The target is a DeoR family transcriptional regulator from Enterobacteriaceae, or possibly one domain of it. Its site is a mostly helical surface, joined by loops and a strand, that mixes leucines and tyrosines with charged side chains.

Target sequence: MAKPSTSLLKRRLDIAEIVRKNGEIKVDDLAEMLAVSGVTIRNDLNYLEQQGYLKRSFGVAIYTAQAGAPV

The starting binder is a nanobody of 121 residues: QVQLVESGGGLVQAGGSLRLSCAASGYIDSIDWMGWFRQAPGKEREGVAAMIISYDITLYADSVKGRFTISRDKGKNTVYLQMDSLKPEDTATYYCAARGEDGDDGEDLQWGQGTQVTVSS

Predicted complex (target, then binder):
Amino acid sequence: MAKPSTSLLKRRLDIAEIVRKNGEIKVDDLAEMLAVSGVTIRNDLNYLEQQGYLKRSFGVAIYTAQAGAPV
Amino acid sequence: QVQLVESGGGLVQAGGSLRLSCAASGYIDSIDWMGWFRQAPGKEREGVAAMIISYDITLYADSVKGRFTISRDKGKNTVYLQMDSLKPEDTATYYCAARGEDGDDGEDLQWGQGTQVTVSS
């Protein structure tokens, strides 16, 4: 089960794009798409949620970022 | 095609600071994010910091969080990396990278040529 290792930051940027393009996506589907563990994907999603990019609810990641707001 | 030019690298003593700049030119209207990656000899290239341009959302590697700050000049297509409290472990070639919002097949990053940062103890 050796998967190509990518930078943590690059993986989180990829997750951000996937969630934005889908609007919402199951956390388990993200883990499968990126070939990472459930712990890894949850840590990545927690980071993005803290930045306000997405929200997690009931095993789903939901895109919530707004263009330029509140700036 | 986007062209990226880094500047600001150099030699600095541990505990010191450097500020890197990355200017983007060419086909810049659809840049999704710009960021910084670094690579030390014998190691894989790793992400350091990035900014999703449309929302000014910043991301950091855990190893630099609290010490490095990414920012941008809104009037220019330039991102900066302020590097404070530098450690010898931060020694690497630093590369600016960018990705477009409509990355189709081959979501290849655009890379600059790199700038050397060396932190001596």
């Amino acid at each position: 089960m050796a998967k190509p290792s990518t930078s943590l930051l690059k993986r989180r940027l990829d997750i951000a794009e996937i969630v934005r393009k889908n609007g919402e996506i199951k956390v388990d589907d993200l883990a499968e798409m990126l070939a990472v563990s459930g712990v890894t994907i949850r840590n990545d999603l927690n980071y993005l949620e803290q930045q306000g990019y997405l929200k997690r609810s009931f095993g789903v990641a939901i895109y919530t970022a707004q263009a330029g707001a509140p700036v | 095609q986007v062209q990226l030019v880094e500047s600001g690298g150099g030699l600095v003593q541990a505990g010191g600071s450097l500020r890197l700049s990355c200017a983007a030119s060419g086909y810049i209207d659809s840049i999704d994010w710009m960021g910084w990656f670094r690579q030390a000899p014998g190691k894989e290239r790793e992400g350091v910091a990035a900014m999703i341009i449309s929302y000014d959302i910043t991301l950091y590697a855990d190893s630099v969080k609290g010490r490095f700050t990414i920012s941008r000049d809104k009037g220019k297509n330039t991102v900066y990396l302020q590097m404070d409290s530098l450690k010898p472990e931060d020694t690497a070639t630093y590369y600016c990278a960018a990705r477009g919002e409509d990355g189709d097949d081959g979501e290849d990053l655009q890379w600059g040529q790199g700038t050397q940062v060396t932190v001596s103890s």

Every structure and outcome here comes from computation, with no measured affinity behind it. Numbering runs sequentially along each chain, without an antibody scheme. Each design makes one swap in the baseline, the best binder so far, whose variable loops are called CDR1, CDR2 and CDR3.

## Design 1: position 57

If we swap I to A at position 57, in CDR2, should we expect the binder to improve? No, expect a decline.

The binder's I57 rests against target Y53, whereas the alanine version cannot be placed reliably on the target. A lone methyl group may be too little to cover the ring, though there is no trustworthy structure to confirm this. The baseline keeps I57.

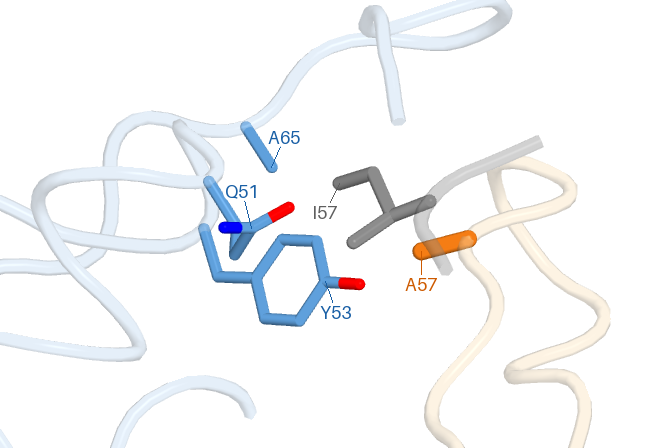
I to A at position 57, with the old side chain gray, the new one orange, and target Q51, Y53 and A65 blue. Here and below, any dashes link polar atoms that lie close in one sampled model; some don't hold up in repeat predictions, and the text doesn't count them.

## Design 2: position 99

Does R to Y at position 99, in CDR3, give a tighter or a looser binder than the baseline? Looser, by prediction.

The binder's R99 forms salt bridges with target D14 and E17. With tyrosine, no dependable binding arrangement emerges. A neutral ring cannot replace that attraction to acidic side chains, which probably explains the decline. R99 stays.

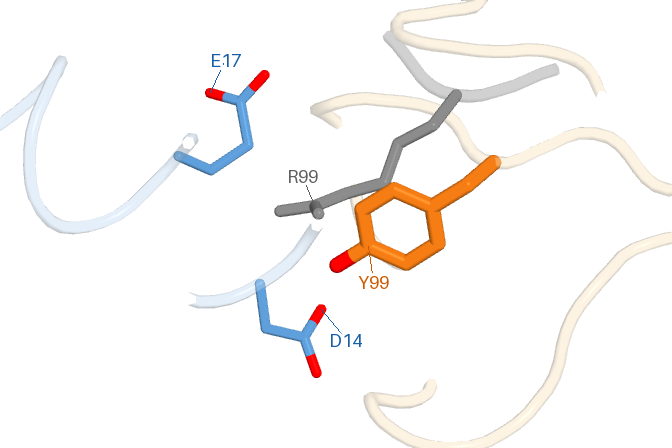
R to Y at position 99, beside target D14 and E17.

## Design 3: position 55

Suppose we swap Y to V at position 55, in CDR2. Does the binder become poorer? No, it is predicted to be far better.

Tyrosine makes a hydrogen bond to target Y63. Valine gives that up and settles against target Y53, A65 and Q66. Burying surface on this patch seems to be worth more than the old bond, for which water could compete. V55 enters the baseline.

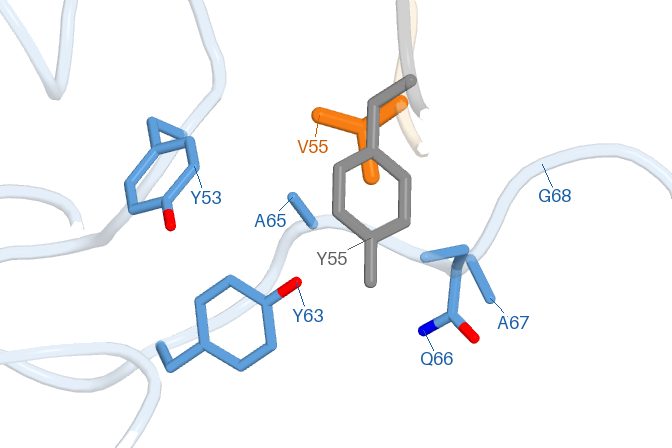
Y to V at position 55, among target Y53, Y63, A65 and Q66.

## Design 4: position 107

How does E to Y at position 107, in CDR3, change engagement with the target? It leaves predicted engagement about the same.

Neither glutamate nor tyrosine holds a lasting contact with the target here, so trading a charge for a ring apparently has little to act on. The baseline keeps E107.

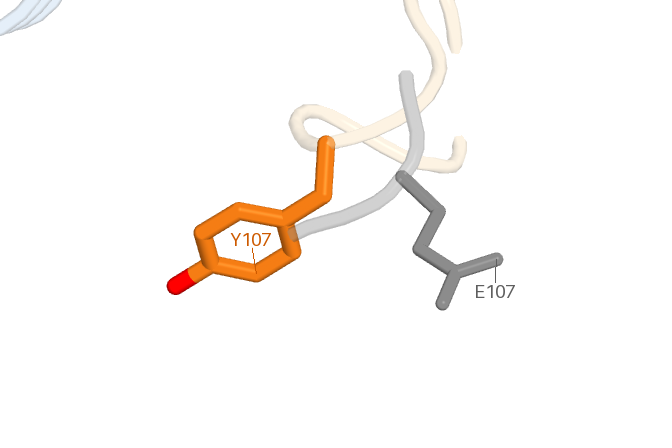
E to Y at position 107, with the old binder laid onto the new pose and no target residue near enough to draw.

## Design 5: position 109

Does L to P at position 109, in CDR3, undermine what the baseline does well? No, it builds on it, with better predicted binding.

Leucine lies against target K10, while proline only grazes it. The binder's D105 also comes close to target E17, an unfavorable pairing of negative charges. These contacts do not explain the gain. Proline restricts the backbone and may help shape the loop, but that is conjecture. P109 is carried forward.

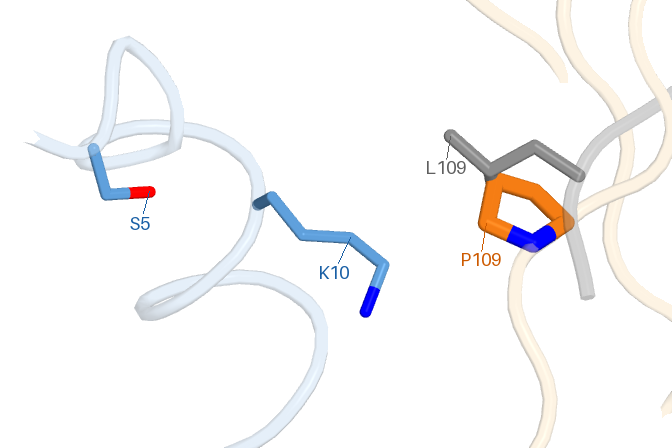
L to P at position 109, near target S5 and K10.

## Design 6: position 57

Is a design with I to V at position 57 worth synthesizing for tighter binding? Probably not; computed binding looks unchanged.

Valine touches target Q51 and Y53 just as isoleucine does in this baseline, and the binder's L59 adds a contact with target L48. Valine is one carbon smaller but likewise branches next to the backbone, which seems sufficient. I57 remains.

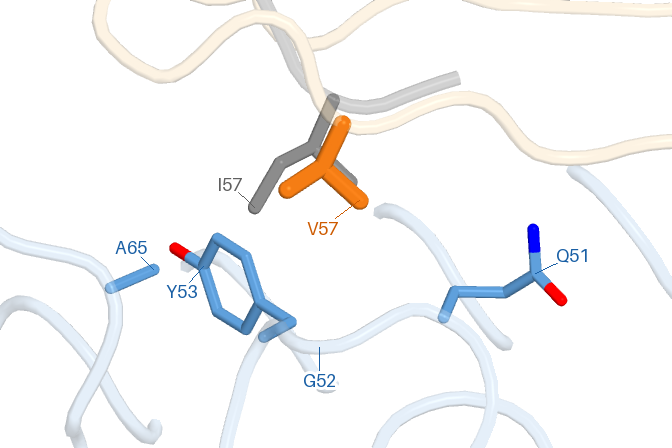
I to V at position 57, with target Q51, G52, Y53 and A65.

## Design 7: position 99

If we introduce R to K at position 99, should we expect an improvement? No, expect no meaningful change.

In the current baseline, arginine forms a salt bridge with target E17, and lysine preserves it. Together with the decline on tyrosine, this suggests that positive charge matters more than which group carries it. The baseline retains R99.

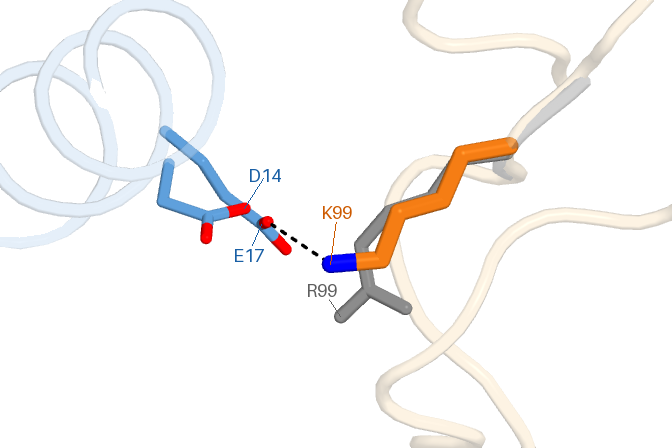
R to K at position 99, beside target D14 and E17.

## Design 8: position 59

With L to F at position 59, in CDR2, is binding tighter or looser? The prediction is looser.

Leucine nestles among target L9, R12, L13 and Y47. Phenylalanine keeps these neighbors and reaches target L48, but the binder's I52 loses touch with target L13. The larger, rigid ring may disturb the fit nearby, so an added contact need not be a net gain. L59 stays.

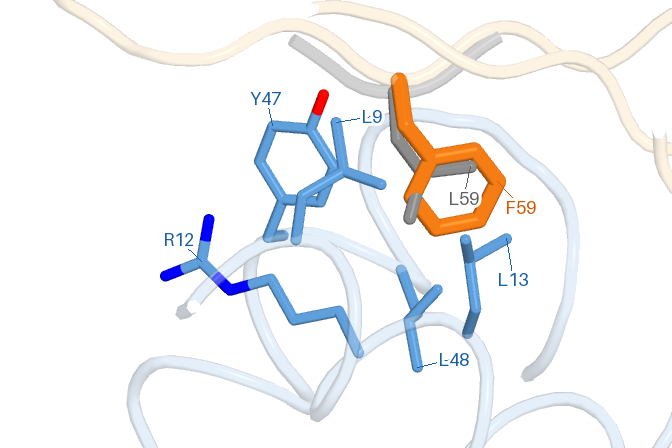
L to F at position 59, among target L9, R12, L13, Y47 and L48.

## Design 9: position 33

Suppose CDR1 carries W to R at position 33. Is the binder poorer for it? Yes, far poorer by prediction.

Tryptophan lies against target K10 and L13. Arginine keeps L13, loses K10, and meets target D14 with a salt bridge, while the binder shifts on the site. Binder I52 and V55 both leave target Y53, and binder D32 loses its salt bridge with target R20.

New contacts from binder A50, I52 and V55 to target L9, E17 and R20, respectively, do not compensate. The broad tryptophan ring probably helps seat the whole interface, and it is kept.

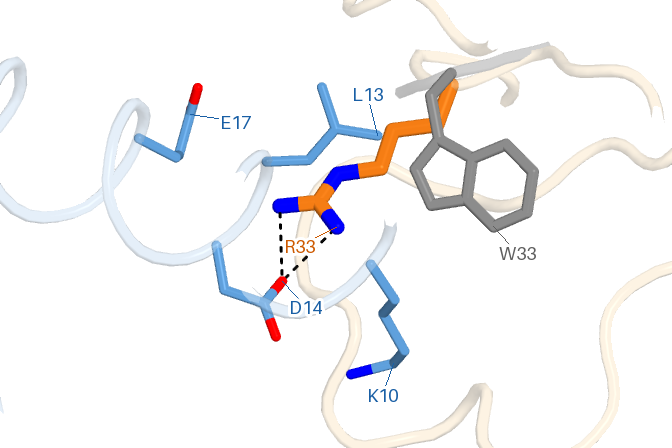
W to R at position 33, with the old binder laid onto the new pose beside target K10, L13, D14 and E17.

## Design 10: position 57

What does I to T at position 57 do to engagement with the target? Modelled engagement stays about level.

Threonine holds on to target Y53 but loses isoleucine's contact with Q51, and the binder's E44 now touches target K3. Threonine shares the branching of isoleucine and valine, which alanine lacks, so shape may count for more here than strict hydrophobicity. The swap is not adopted.

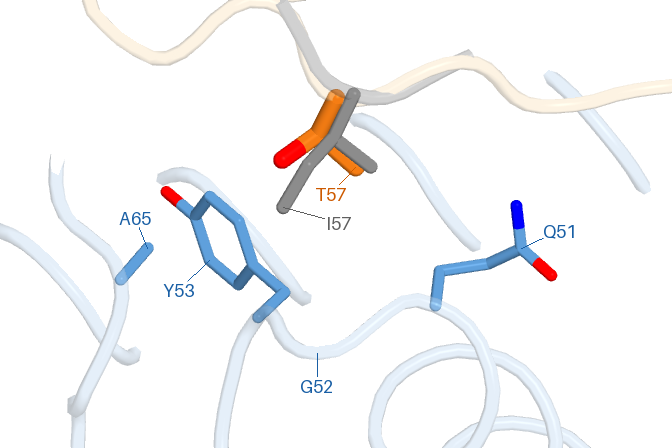
I to T at position 57, with target Q51, G52, Y53 and A65.

## Design 11: position 59

Does L to Y at position 59 undermine the baseline's hold on the target? Yes, it is predicted to do so severely.

Leucine fits against target L9, R12, L13 and Y47, but the tyrosine design finds no convincing placement. Tyrosine has the bulk of phenylalanine plus a hydroxyl that is costly to bury, a plausible reason for the larger decline. L59 is retained.

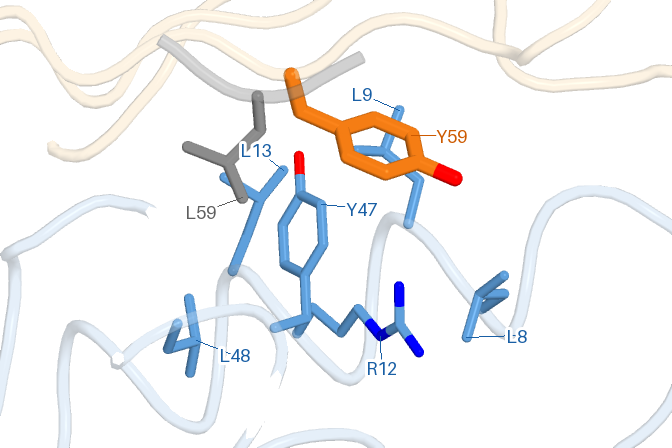
L to Y at position 59, among target L9, R12, L13, Y47 and L48.

## Design 12: position 103

If the goal is tighter binding, is G to Q at position 103, in CDR3, worth making? Probably not; predicted binding hardly moves.

Glycine just brushes target E17 and K21. Glutamine makes a backbone hydrogen bond to K21, and the binder's R99 gains packing against target E17. A backbone bond does not require the glutamine side chain, and may add little if exposed to water. G103 stays.

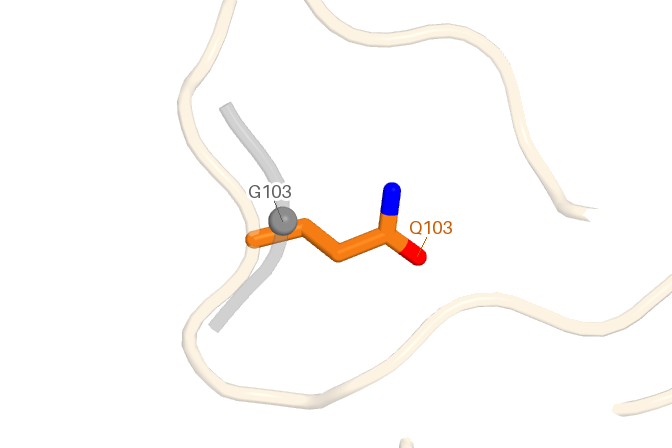
G to Q at position 103, with no target residue close enough to draw.

## Design 13: position 107

If we introduce E to Y at position 107 on the present baseline, should the binder improve? Yes, improvement is expected.

Glutamate has no stable partner on the target. Tyrosine now lies along target D14, E17 and I18, and its backbone hydrogen-bonds to target K10. The unfavorable approach of binder D105 to target E17 also disappears.

The same swap makes little difference in design 4, and the two baselines differ only at position 109. The proline therefore seems to let CDR3 bring the ring onto the target. Y107 joins the baseline.

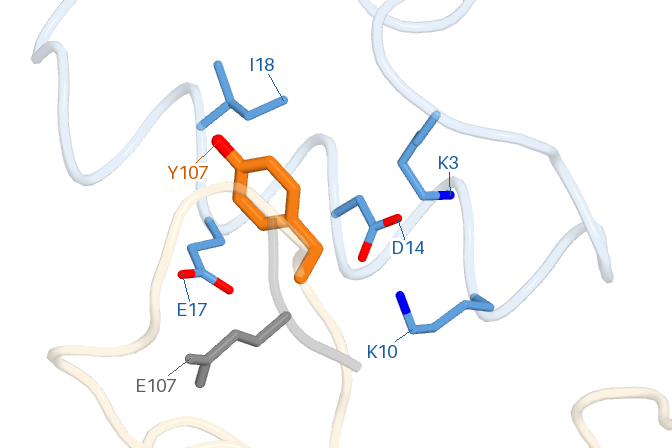
E to Y at position 107, with the old binder laid onto the new pose near target K10, D14, E17 and I18.

## Design 14: position 50

Relative to the baseline, does A to H at position 50, in CDR2, tighten or loosen binding? It loosens predicted binding greatly.

Alanine's methyl group sits against target L13, and with histidine no reliable complex is obtained. A larger, polar ring probably cannot fit this close hydrophobic contact. A50 remains.

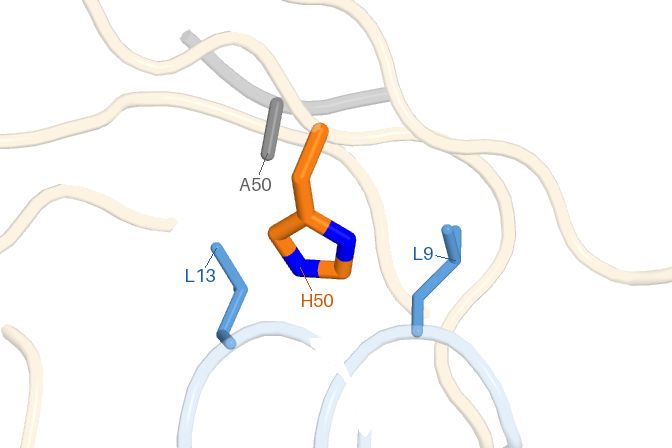
A to H at position 50, next to target L9 and L13.

## Design 15: position 55

Suppose we swap V to R at position 55. Does that make a poorer binder? No, it is computed to be about as good as before.

Valine contacts target Y53, A65, Q66 and A67. Of these, arginine keeps only Y53, but it hydrogen-bonds to target Y63 and to the backbone of target G52 and T64. The backbone of binder T58 also bonds to target Q51.

These polar contacts may offset the lost packing. Small size alone therefore cannot explain valine's advantage over tyrosine; packing against target Y53, which valine and arginine share, is a likelier reason. V55 stays.

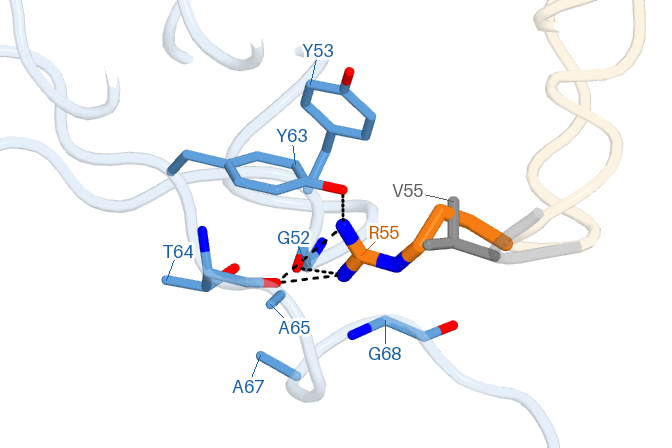
V to R at position 55, among target G52, Y53, Y63, T64 and A65.

## Design 16: position 28

How does I to T at position 28, in CDR1, affect engagement? It leaves computed engagement essentially unchanged.

Neither residue touches the target consistently, which is presumably why a smaller, more polar side chain matters so little. The baseline keeps I28.

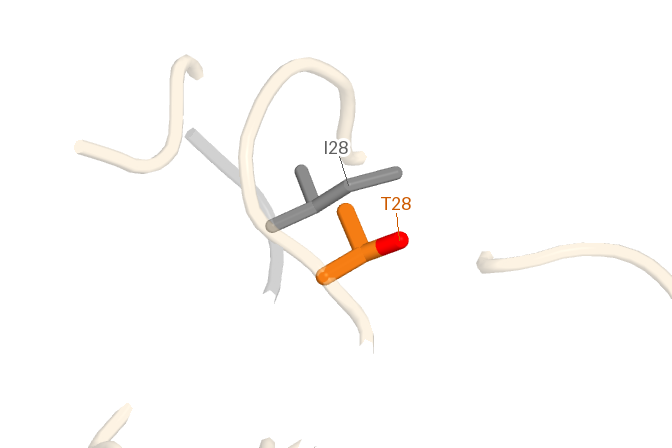
I to T at position 28, with no target residue near enough to show.

## What the target wants

The best binder is design 13, which carries Y to V at position 55, L to P at position 109 and E to Y at position 107. Its interface is modelled with confidence, and it is predicted to bind far better than the start.

Final sequence: QVQLVESGGGLVQAGGSLRLSCAASGYIDSIDWMGWFRQAPGKEREGVAAMIISVDITLYADSVKGRFTISRDKGKNTVYLQMDSLKPEDTATYYCAARGEDGDDGYDPQWGQGTQVTVSS

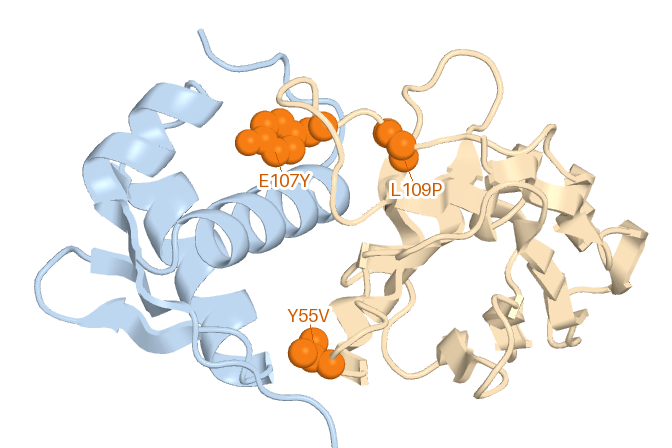
The whole final complex, with the target pale blue, the binder pale orange and the side chains that differ from the start as orange spheres.

Around target L9, K10, L13 and Y47, the predictions favor a closely fitted hydrophobic core on the binder: broad tryptophan at 33, small alanine at 50 and leucine at 59. In the framework, F37 rests on target K10, while the backbones of G47 and Y60 bond to target S7 and Y47, although no swap tests these residues.

At target Y53, they favor side chains that pack against the ring alongside binder I52. Valine or arginine serves at 55, and a branched isoleucine, valine or threonine at 57. Near acidic target D14 and E17, they favor a positive residue at 99 and tyrosine at 107, the latter together with proline at 109.

The predictions argue against aromatic rings at 59, histidine at 50, arginine at 33, alanine at 57, and tyrosine at 55 or 99. Overall, they favor preserving the fit around target L13 and Y53 while adding contact at its edges.